User: The target is a globin from Bradyrhizobium archetypum.

Target sequence: MTASSNPIERSFELAAERCTDLTPLVYRRLFDMHPEARTMFRTEGSELVRGSMLALAIDALLDLAGERSGHFRLIGSEVYSHDAYGTPRKLFVAFFGIIAQTLRDVIEPDWSDDIDAAWRKLLGDIESLIAAQ

Starting minibinder: QFSFLIAGLDDDEIFDFPWGSHLVRGIELSVDRNEGRGKRVFKQPRKYYIKLLEVLREKAKEKAKEDEEWRELLEKVEKMLKRLKQ

A model of the two together, with the target as the first chain:
Amino acid sequence: MTASSNPIERSFELAAERCTDLTPLVYRRLFDMHPEARTMFRTEGSELVRGSMLALAIDALLDLAGERSGHFRLIGSEVYSHDAYGTPRKLFVAFFGIIAQTLRDVIEPDWSDDIDAAWRKLLGDIESLIAAQ
Amino acid sequence: QFSFLIAGLDDDEIFDFPWGSHLVRGIELSVDRNEGRGKRVFKQPRKYYIKLLEVLREKAKEKAKEDEEWRELLEKVEKMLKRLKQ
Repeated sequence: MTASSNPIERSFELAAERCTDLTPLVYRRLFDMHPEARTMFRTEGSELVRGSMLALAIDALLDLAGERSGHFRLIGSEVYSHDAYGTPRKLFVAFFGIIAQTLRDVIEPDWSDDIDAAWRKLLGDIESLIAAQ
Repeated sequence: QFSFLIAGLDDDEIFDFPWGSHLVRGIELSVDRNEGRGKRVFKQPRKYYIKLLEVLREKAKEKAKEDEEWRELLEKVEKMLKRLKQ
């Protein structure tokens, strides 16, 4: 089987080998770093759907880091779909950084320089995509 | 149309359109990846997906009586539940 082609894909593949469920790790870090978000995610329905929504977010990230076939545009359109200012937009941007930090912790010591550089670039591209909106 | 965070929504909103269809798509992506139909980049225990789909199924049964979009969603949910429970 062919190994992953880019460092972003490789970081997720490594995490999948080391961690049976990324979802609670991502959301725990989100709430630790951004306590204001807890009130936005407190229902039973919100807990049930986190895994599915994270899967969609990862799909968009992989597209942005790869072919840019169209899925990544969901990141930009998400910002426009909300009227909220400040906290929701800032939280939305922070979410992708939270994913990166979570992956780094899960796959260390295999968080290589090329994975680090690719994630820094990807997060910068996301900020640019959101700002261009 | 999409929200990766579903921030600030109550349960009636979460399980309504368009989020109901996005939930199913997210599950399909994850299951397909676990079964080798895509990159092996994300896992979640299938029992959580089954619980989520059961909640969505009950909502869709009520709405599908008079709404074709809900009937189509119900069909997708039933197929995914059958797939996951085998």

Advisor: All structures and binding outcomes here are computational predictions, not measurements.

User: What happens with F to Y at position 2 and K to I at position 39 of the binder?

Advisor: The variant ranks worse than the starting design, which remains the baseline. Both positions lie in loops, where F2 rests against target L74 and K39 has no stable contact. The variant cannot be placed reliably, so its contacts offer no explanation.

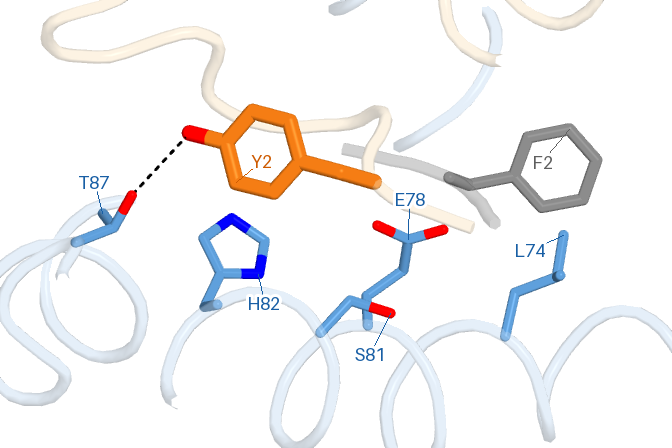
F to Y at position 2 near target L74 and E78, with the old side chain gray, the new one orange and target residues blue. Dashes in these pictures mark polar contacts in a single prediction; the description keeps to bonds found in a majority of the models.

User: What about F to L at position 4 and R to I at position 40?

Advisor: Predicted binding is greatly reduced. Loop residue F4 nestles among target L56, A57, L74, I75, F92 and F96, while R40 grazes target E13 and A16. Lost hydrophobic packing could matter, but the new pose is uncertain and neither edit is isolated.

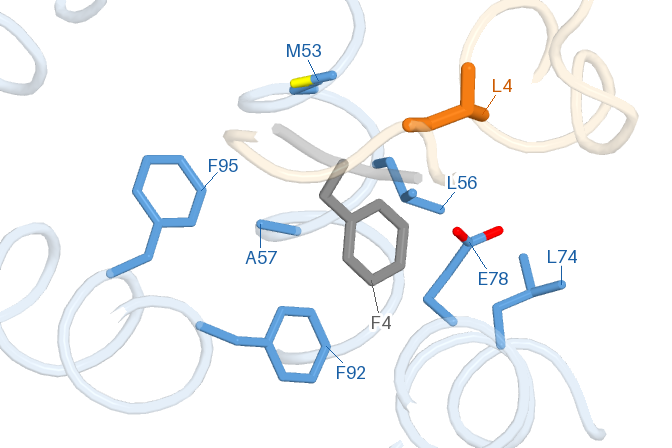
F to L at position 4, among target L56, L74 and F92.

User: And L to T at position 23 with G to V at position 26?

Advisor: This scores far below the baseline. In the first helix, L23 meets target M53 and G26 brushes target L56. Both replacements are beta-branched and might strain the helix, though there is no dependable pose to check.

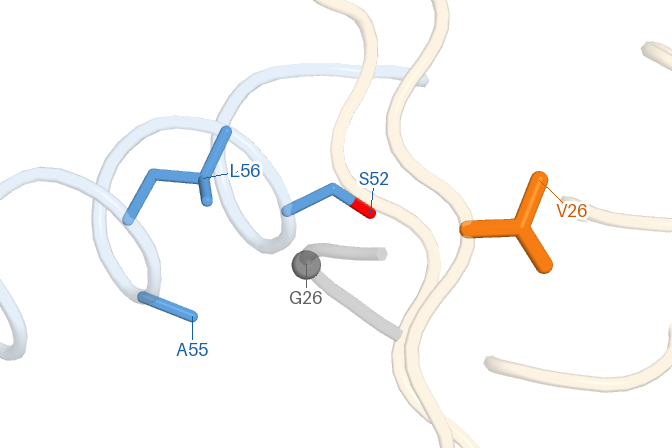
G to V at position 26, overlaid on the earlier pose beside target S52, A55 and L56.

User: How do V to A at position 41 and F to Q at position 42 fare?

Advisor: They are predicted to be harmless, and the baseline stays. This loop loses V41's light touch on target E13 and L62, but Q42 lies against target I58 as F42 does. Binder R40 gains a salt bridge to target E9, possibly compensating.

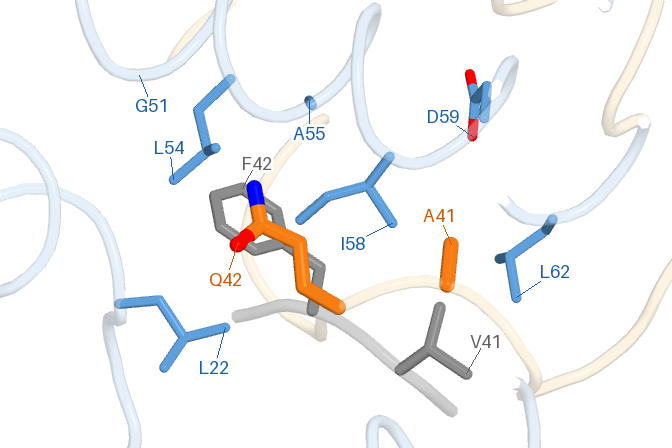
V to A at position 41 and F to Q at position 42, near target I58 and L62.

User: What of H to I at position 22 and Q to N at position 44?

Advisor: The pair is predicted to be very damaging. H22, in the first helix, has no consistent target partner, and Q44, in the second, only skims target T20 and D21. With the variant's placement uncertain, these contacts leave the drop unexplained.

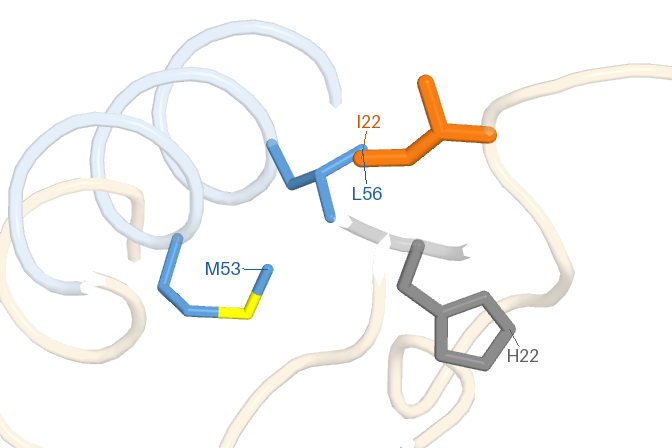
H to I at position 22, overlaid on the earlier pose near target M53 and L56.

User: And I to A at position 6 with F to I at position 42?

Advisor: Predicted binding is essentially unchanged, so neither is kept. Packing by I6 on target M53 and by F42 on target I58 gives way to glancing contacts. Binder W19 now reaches target M53, which may offset the loss.

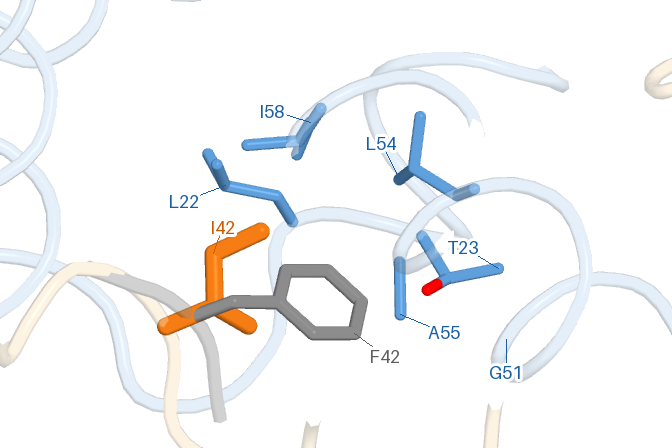
F to I at position 42, near target L22 and I58.

User: What do L to P at position 9 and P to N at position 45 do?

Advisor: This variant ranks far better and becomes the baseline. Loop residue L9 has no steady partner, whereas P9 sits against target Y85. In the second helix, position 45 trades target D21 for A55, and nearby Y48 gains target L48. Proline may stiffen the loop while its removal lets the helix settle, but the effects cannot be separated.

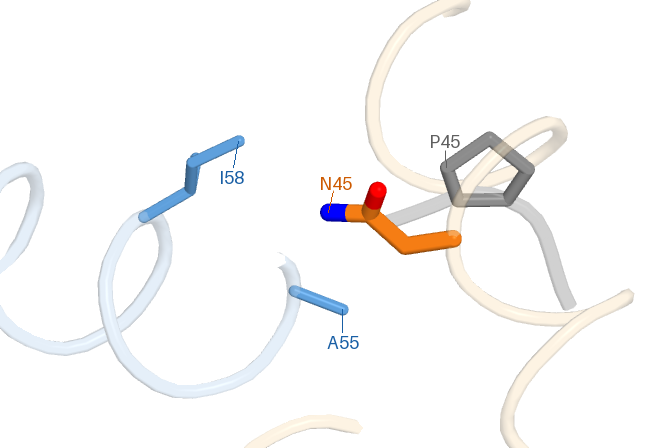
P to N at position 45 beside target A55 and I58, with the earlier binder overlaid on the variant's pose.

User: How about F to I at position 4 and G to D at position 8?

Advisor: Predicted binding is reduced. I4 keeps target M53 and E78 but loses the ring's contacts with target L56, A57, L74, I75 and F96. Position 8 moves from grazing target M40 and Y85 to meeting T43. Either the new branching or the added charge could disturb this loop.

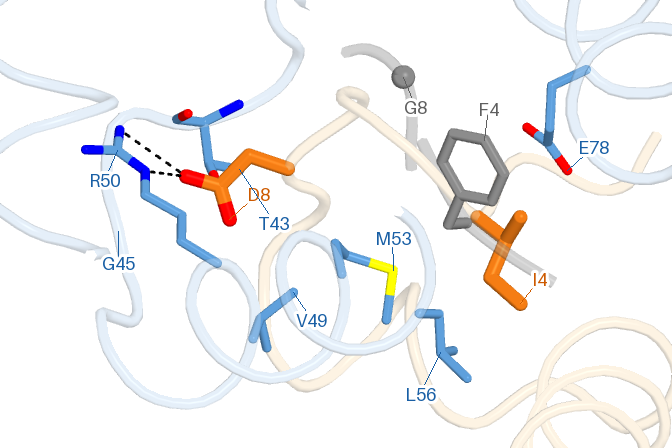
F to I at position 4 and G to D at position 8, with target T43, M53 and E78.

User: And E to S at position 13 with K to Y at position 51?

Advisor: These are predicted to be tolerated, leaving the baseline in place. Loop position 13 loses a faint contact with target Y85, while helical Y51 keeps target L48 and adds V49. The pose shifts and binder I6 leaves target H82 and F95, so gains and losses may cancel.

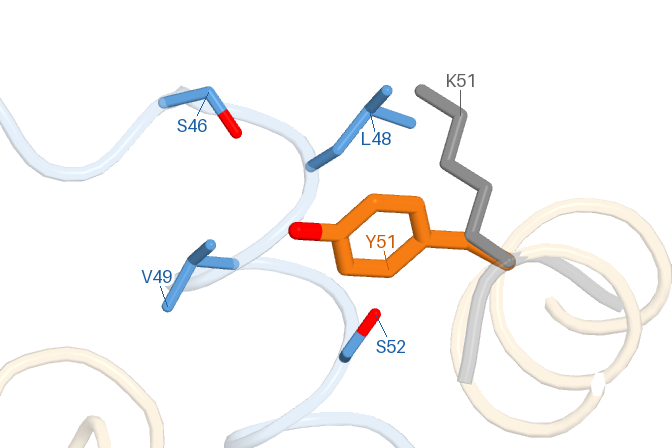
K to Y at position 51 near target L48 and V49, with the earlier binder overlaid on the variant's pose.

User: What comes of F to Y at position 2 and Q to D at position 44?

Advisor: The variant ranks far worse. In the baseline, F2 lies against target Y80 and S81, and Q44 hydrogen-bonds to the backbone of target A16 and C19. Both replacements make only light contact. Aspartate is shorter and cannot donate those bonds, which plausibly contributes.

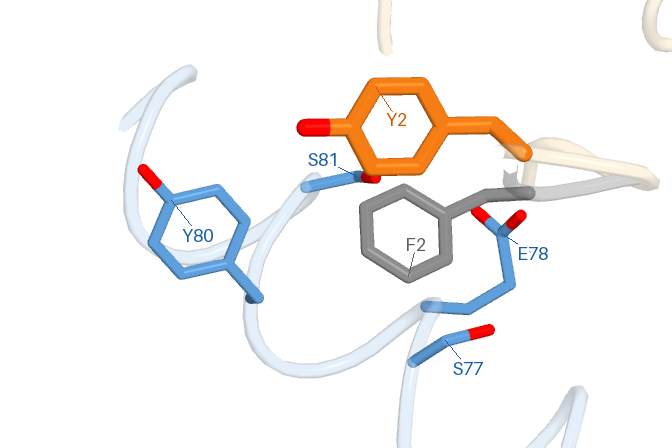
F to Y at position 2, near target Y80 and S81.

User: What about F to L at position 4 with I to V at position 14?

Advisor: Predicted binding is improved, and both edits carry forward. L4 keeps the backbone hydrogen bond to target E78 but sheds the ring's hydrophobic contacts, while V14 retains target V49. The benefit may arise elsewhere, as binder F2, D11 and F42 gain target L74, S46 and I58, respectively. Leucine's earlier poor showing may therefore reflect its companion edit or that baseline.

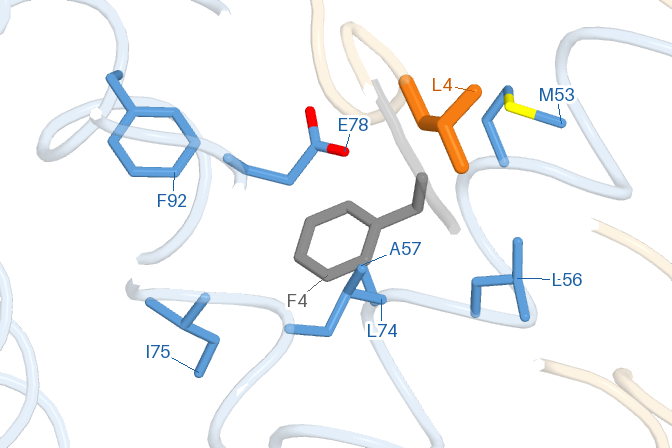
F to L at position 4, with target L56, L74 and E78.

User: And V to A at position 14 with L to F at position 52?

Advisor: This scores above the baseline and replaces it. A14 still reaches target V49, while F52, in the second helix, touches target L48 and S52 more lightly than leucine. Binder P9 gains target V49, W19 gains target M53, and L23 moves from target M53 to L56, suggesting an indirect benefit from repacking.

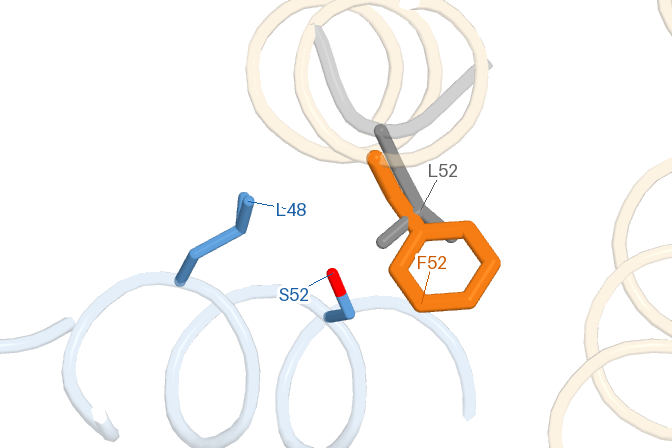
L to F at position 52, beside target L48 and S52.

User: How do S to Y at position 3 and A to V at position 7 fare?

Advisor: They are predicted to be harmful. Y3 preserves the backbone bond to target E78, and V7 expands a slight contact with target H82 into packing against M40, F41, H82 and Y85. However, binder R37 loses its salt bridge to target E9 and F42 leaves target F12, so a bulkier loop may unseat other regions.

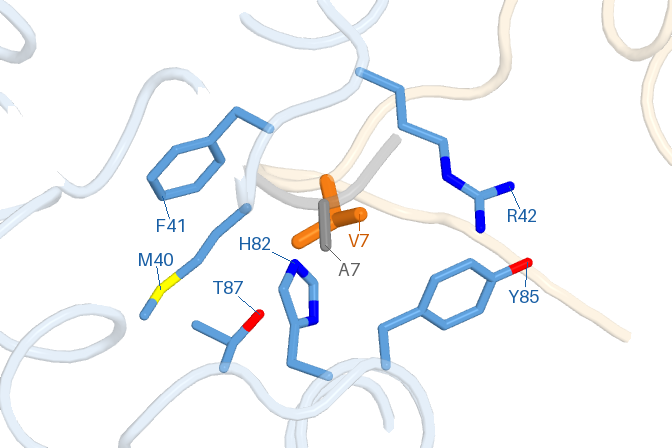
A to V at position 7, among target M40, F41, H82 and Y85.

User: What of L to A at position 4 and L to V at position 5?

Advisor: The variant ranks about level, so the baseline holds. A4 exchanges target L56 and L74 for Y85, and V5 keeps target F95 while losing A57 and F96. Their backbone bonds to target E78 and Y27 survive, perhaps explaining why smaller side chains suffice.

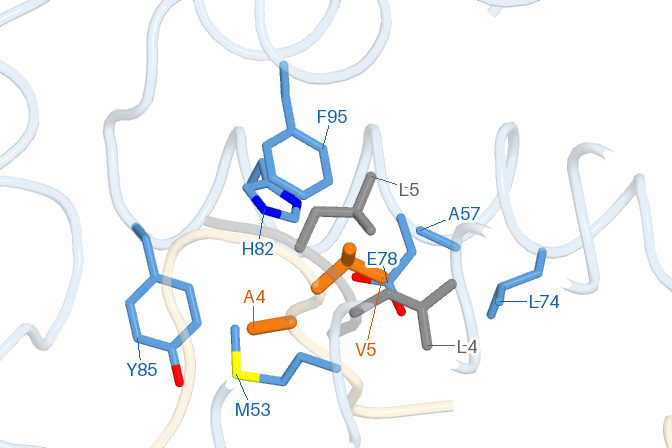
L to A at position 4 and L to V at position 5, with target E78, Y85 and F95.

User: And L to F at position 5 with N to R at position 45?

Advisor: Predicted binding is sharply reduced. F5 adds target L74, E78 and F92 to leucine's contacts. R45 forms a salt bridge with target D59 but lacks asparagine's hydrogen bond to the target A55 backbone. Binder S30, R37 and F42 lose their links to target D59, E9 and F12, so the extra bulk may displace them.

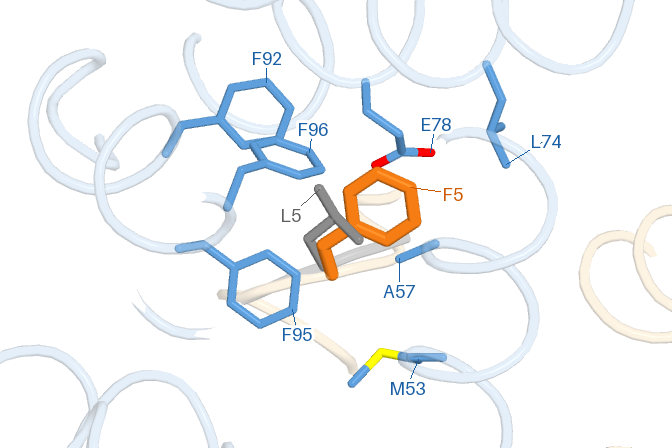
L to F at position 5, among target F92, F95 and F96.

User: What happens with F to Y at position 2 and K to G at position 39?

Advisor: This scores far below the baseline. Either ring only skims target E78 and S81, and G39 brushes target E13 where lysine has no stable partner, so local contacts explain little. Glycine may loosen its loop, since nearby R37 loses target E9 and F42 loses target F12 and A16.

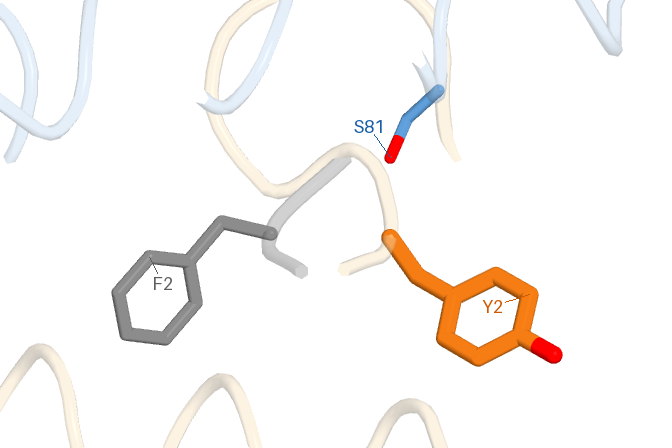
F to Y at position 2 beside target S81, with the earlier binder overlaid on the variant's pose.

User: How about L to V at position 4 and I to M at position 6?

Advisor: The pair ranks worse. V4 holds the backbone bond to target E78 without reaching L56 or L74, and M6 swaps target F41 and F95 for H82. Reduced hydrophobic packing may contribute, along with lost links to target E9, F12 and, from binder S30, D59.

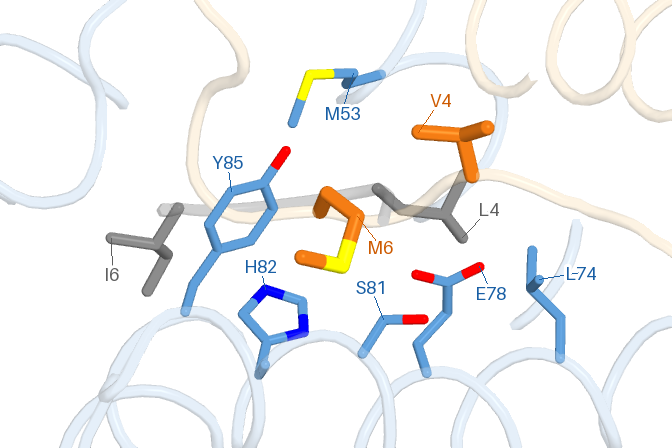
L to V at position 4 and I to M at position 6 near target E78 and H82, with the earlier binder overlaid on the variant's pose.

User: And L to M at position 4 with A to K at position 14?

Advisor: These are predicted to be strongly damaging. M4 leaves target L56 and L74 for Y85. K14 still meets target V49, but binder P9 no longer does, and the R37 and F42 links to target E9 and F12 disappear again. A long, charged side chain may suit that nonpolar spot poorly, though methionine could share the blame.

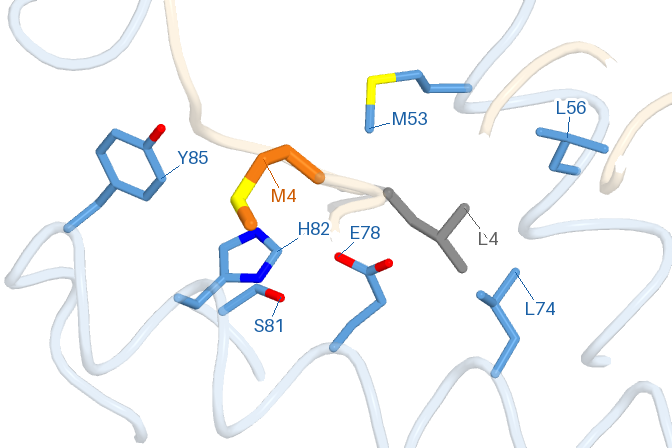
L to M at position 4, with target L56, L74 and Y85.

User: Which design ranks best overall?

Advisor: The current baseline, which scores far above the start and carries L4, P9, A14, N45 and F52.

Final sequence: QFSLLIAGPDDDEAFDFPWGSHLVRGIELSVDRNEGRGKRVFKQNRKYYIKFLEVLREKAKEKAKEDEEWRELLEKVEKMLKRLKQ

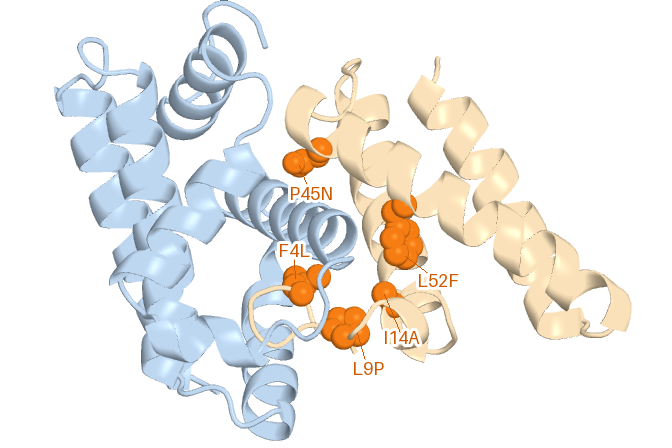
The final complex, with the target pale blue, the binder pale orange and side chains that differ from the start as orange spheres.

User: What does this target want from a binder?

Advisor: The predictions favor a loop at binder positions 3 to 6 whose backbone bonds to target E78 and Y27, with aliphatic side chains against target F41, L56, L74, F95 and F96. They also favor proline at 9 and a small nonpolar residue at 14 beside target V49, with hydrophobic W19 and L23 covering target M53 and L56.

Further along, the preferred model pairs binder R33 with target D59 and E67, R37 with target E9 and E67, and F42 with target F12, A16 and I58. Binder amides Q44 and N45 and tyrosines Y48 and Y49 supply hydrogen bonds around target D21, T23, A55 and D59.

Because edits come in pairs, individual preferences remain inferences. The predictions argue against tyrosine at 2, lysine at 14, shorter side chains at 44, beta-branching at 23 and 26 together, and added bulk that gains local contacts while loosening the hold on target E9 and F12.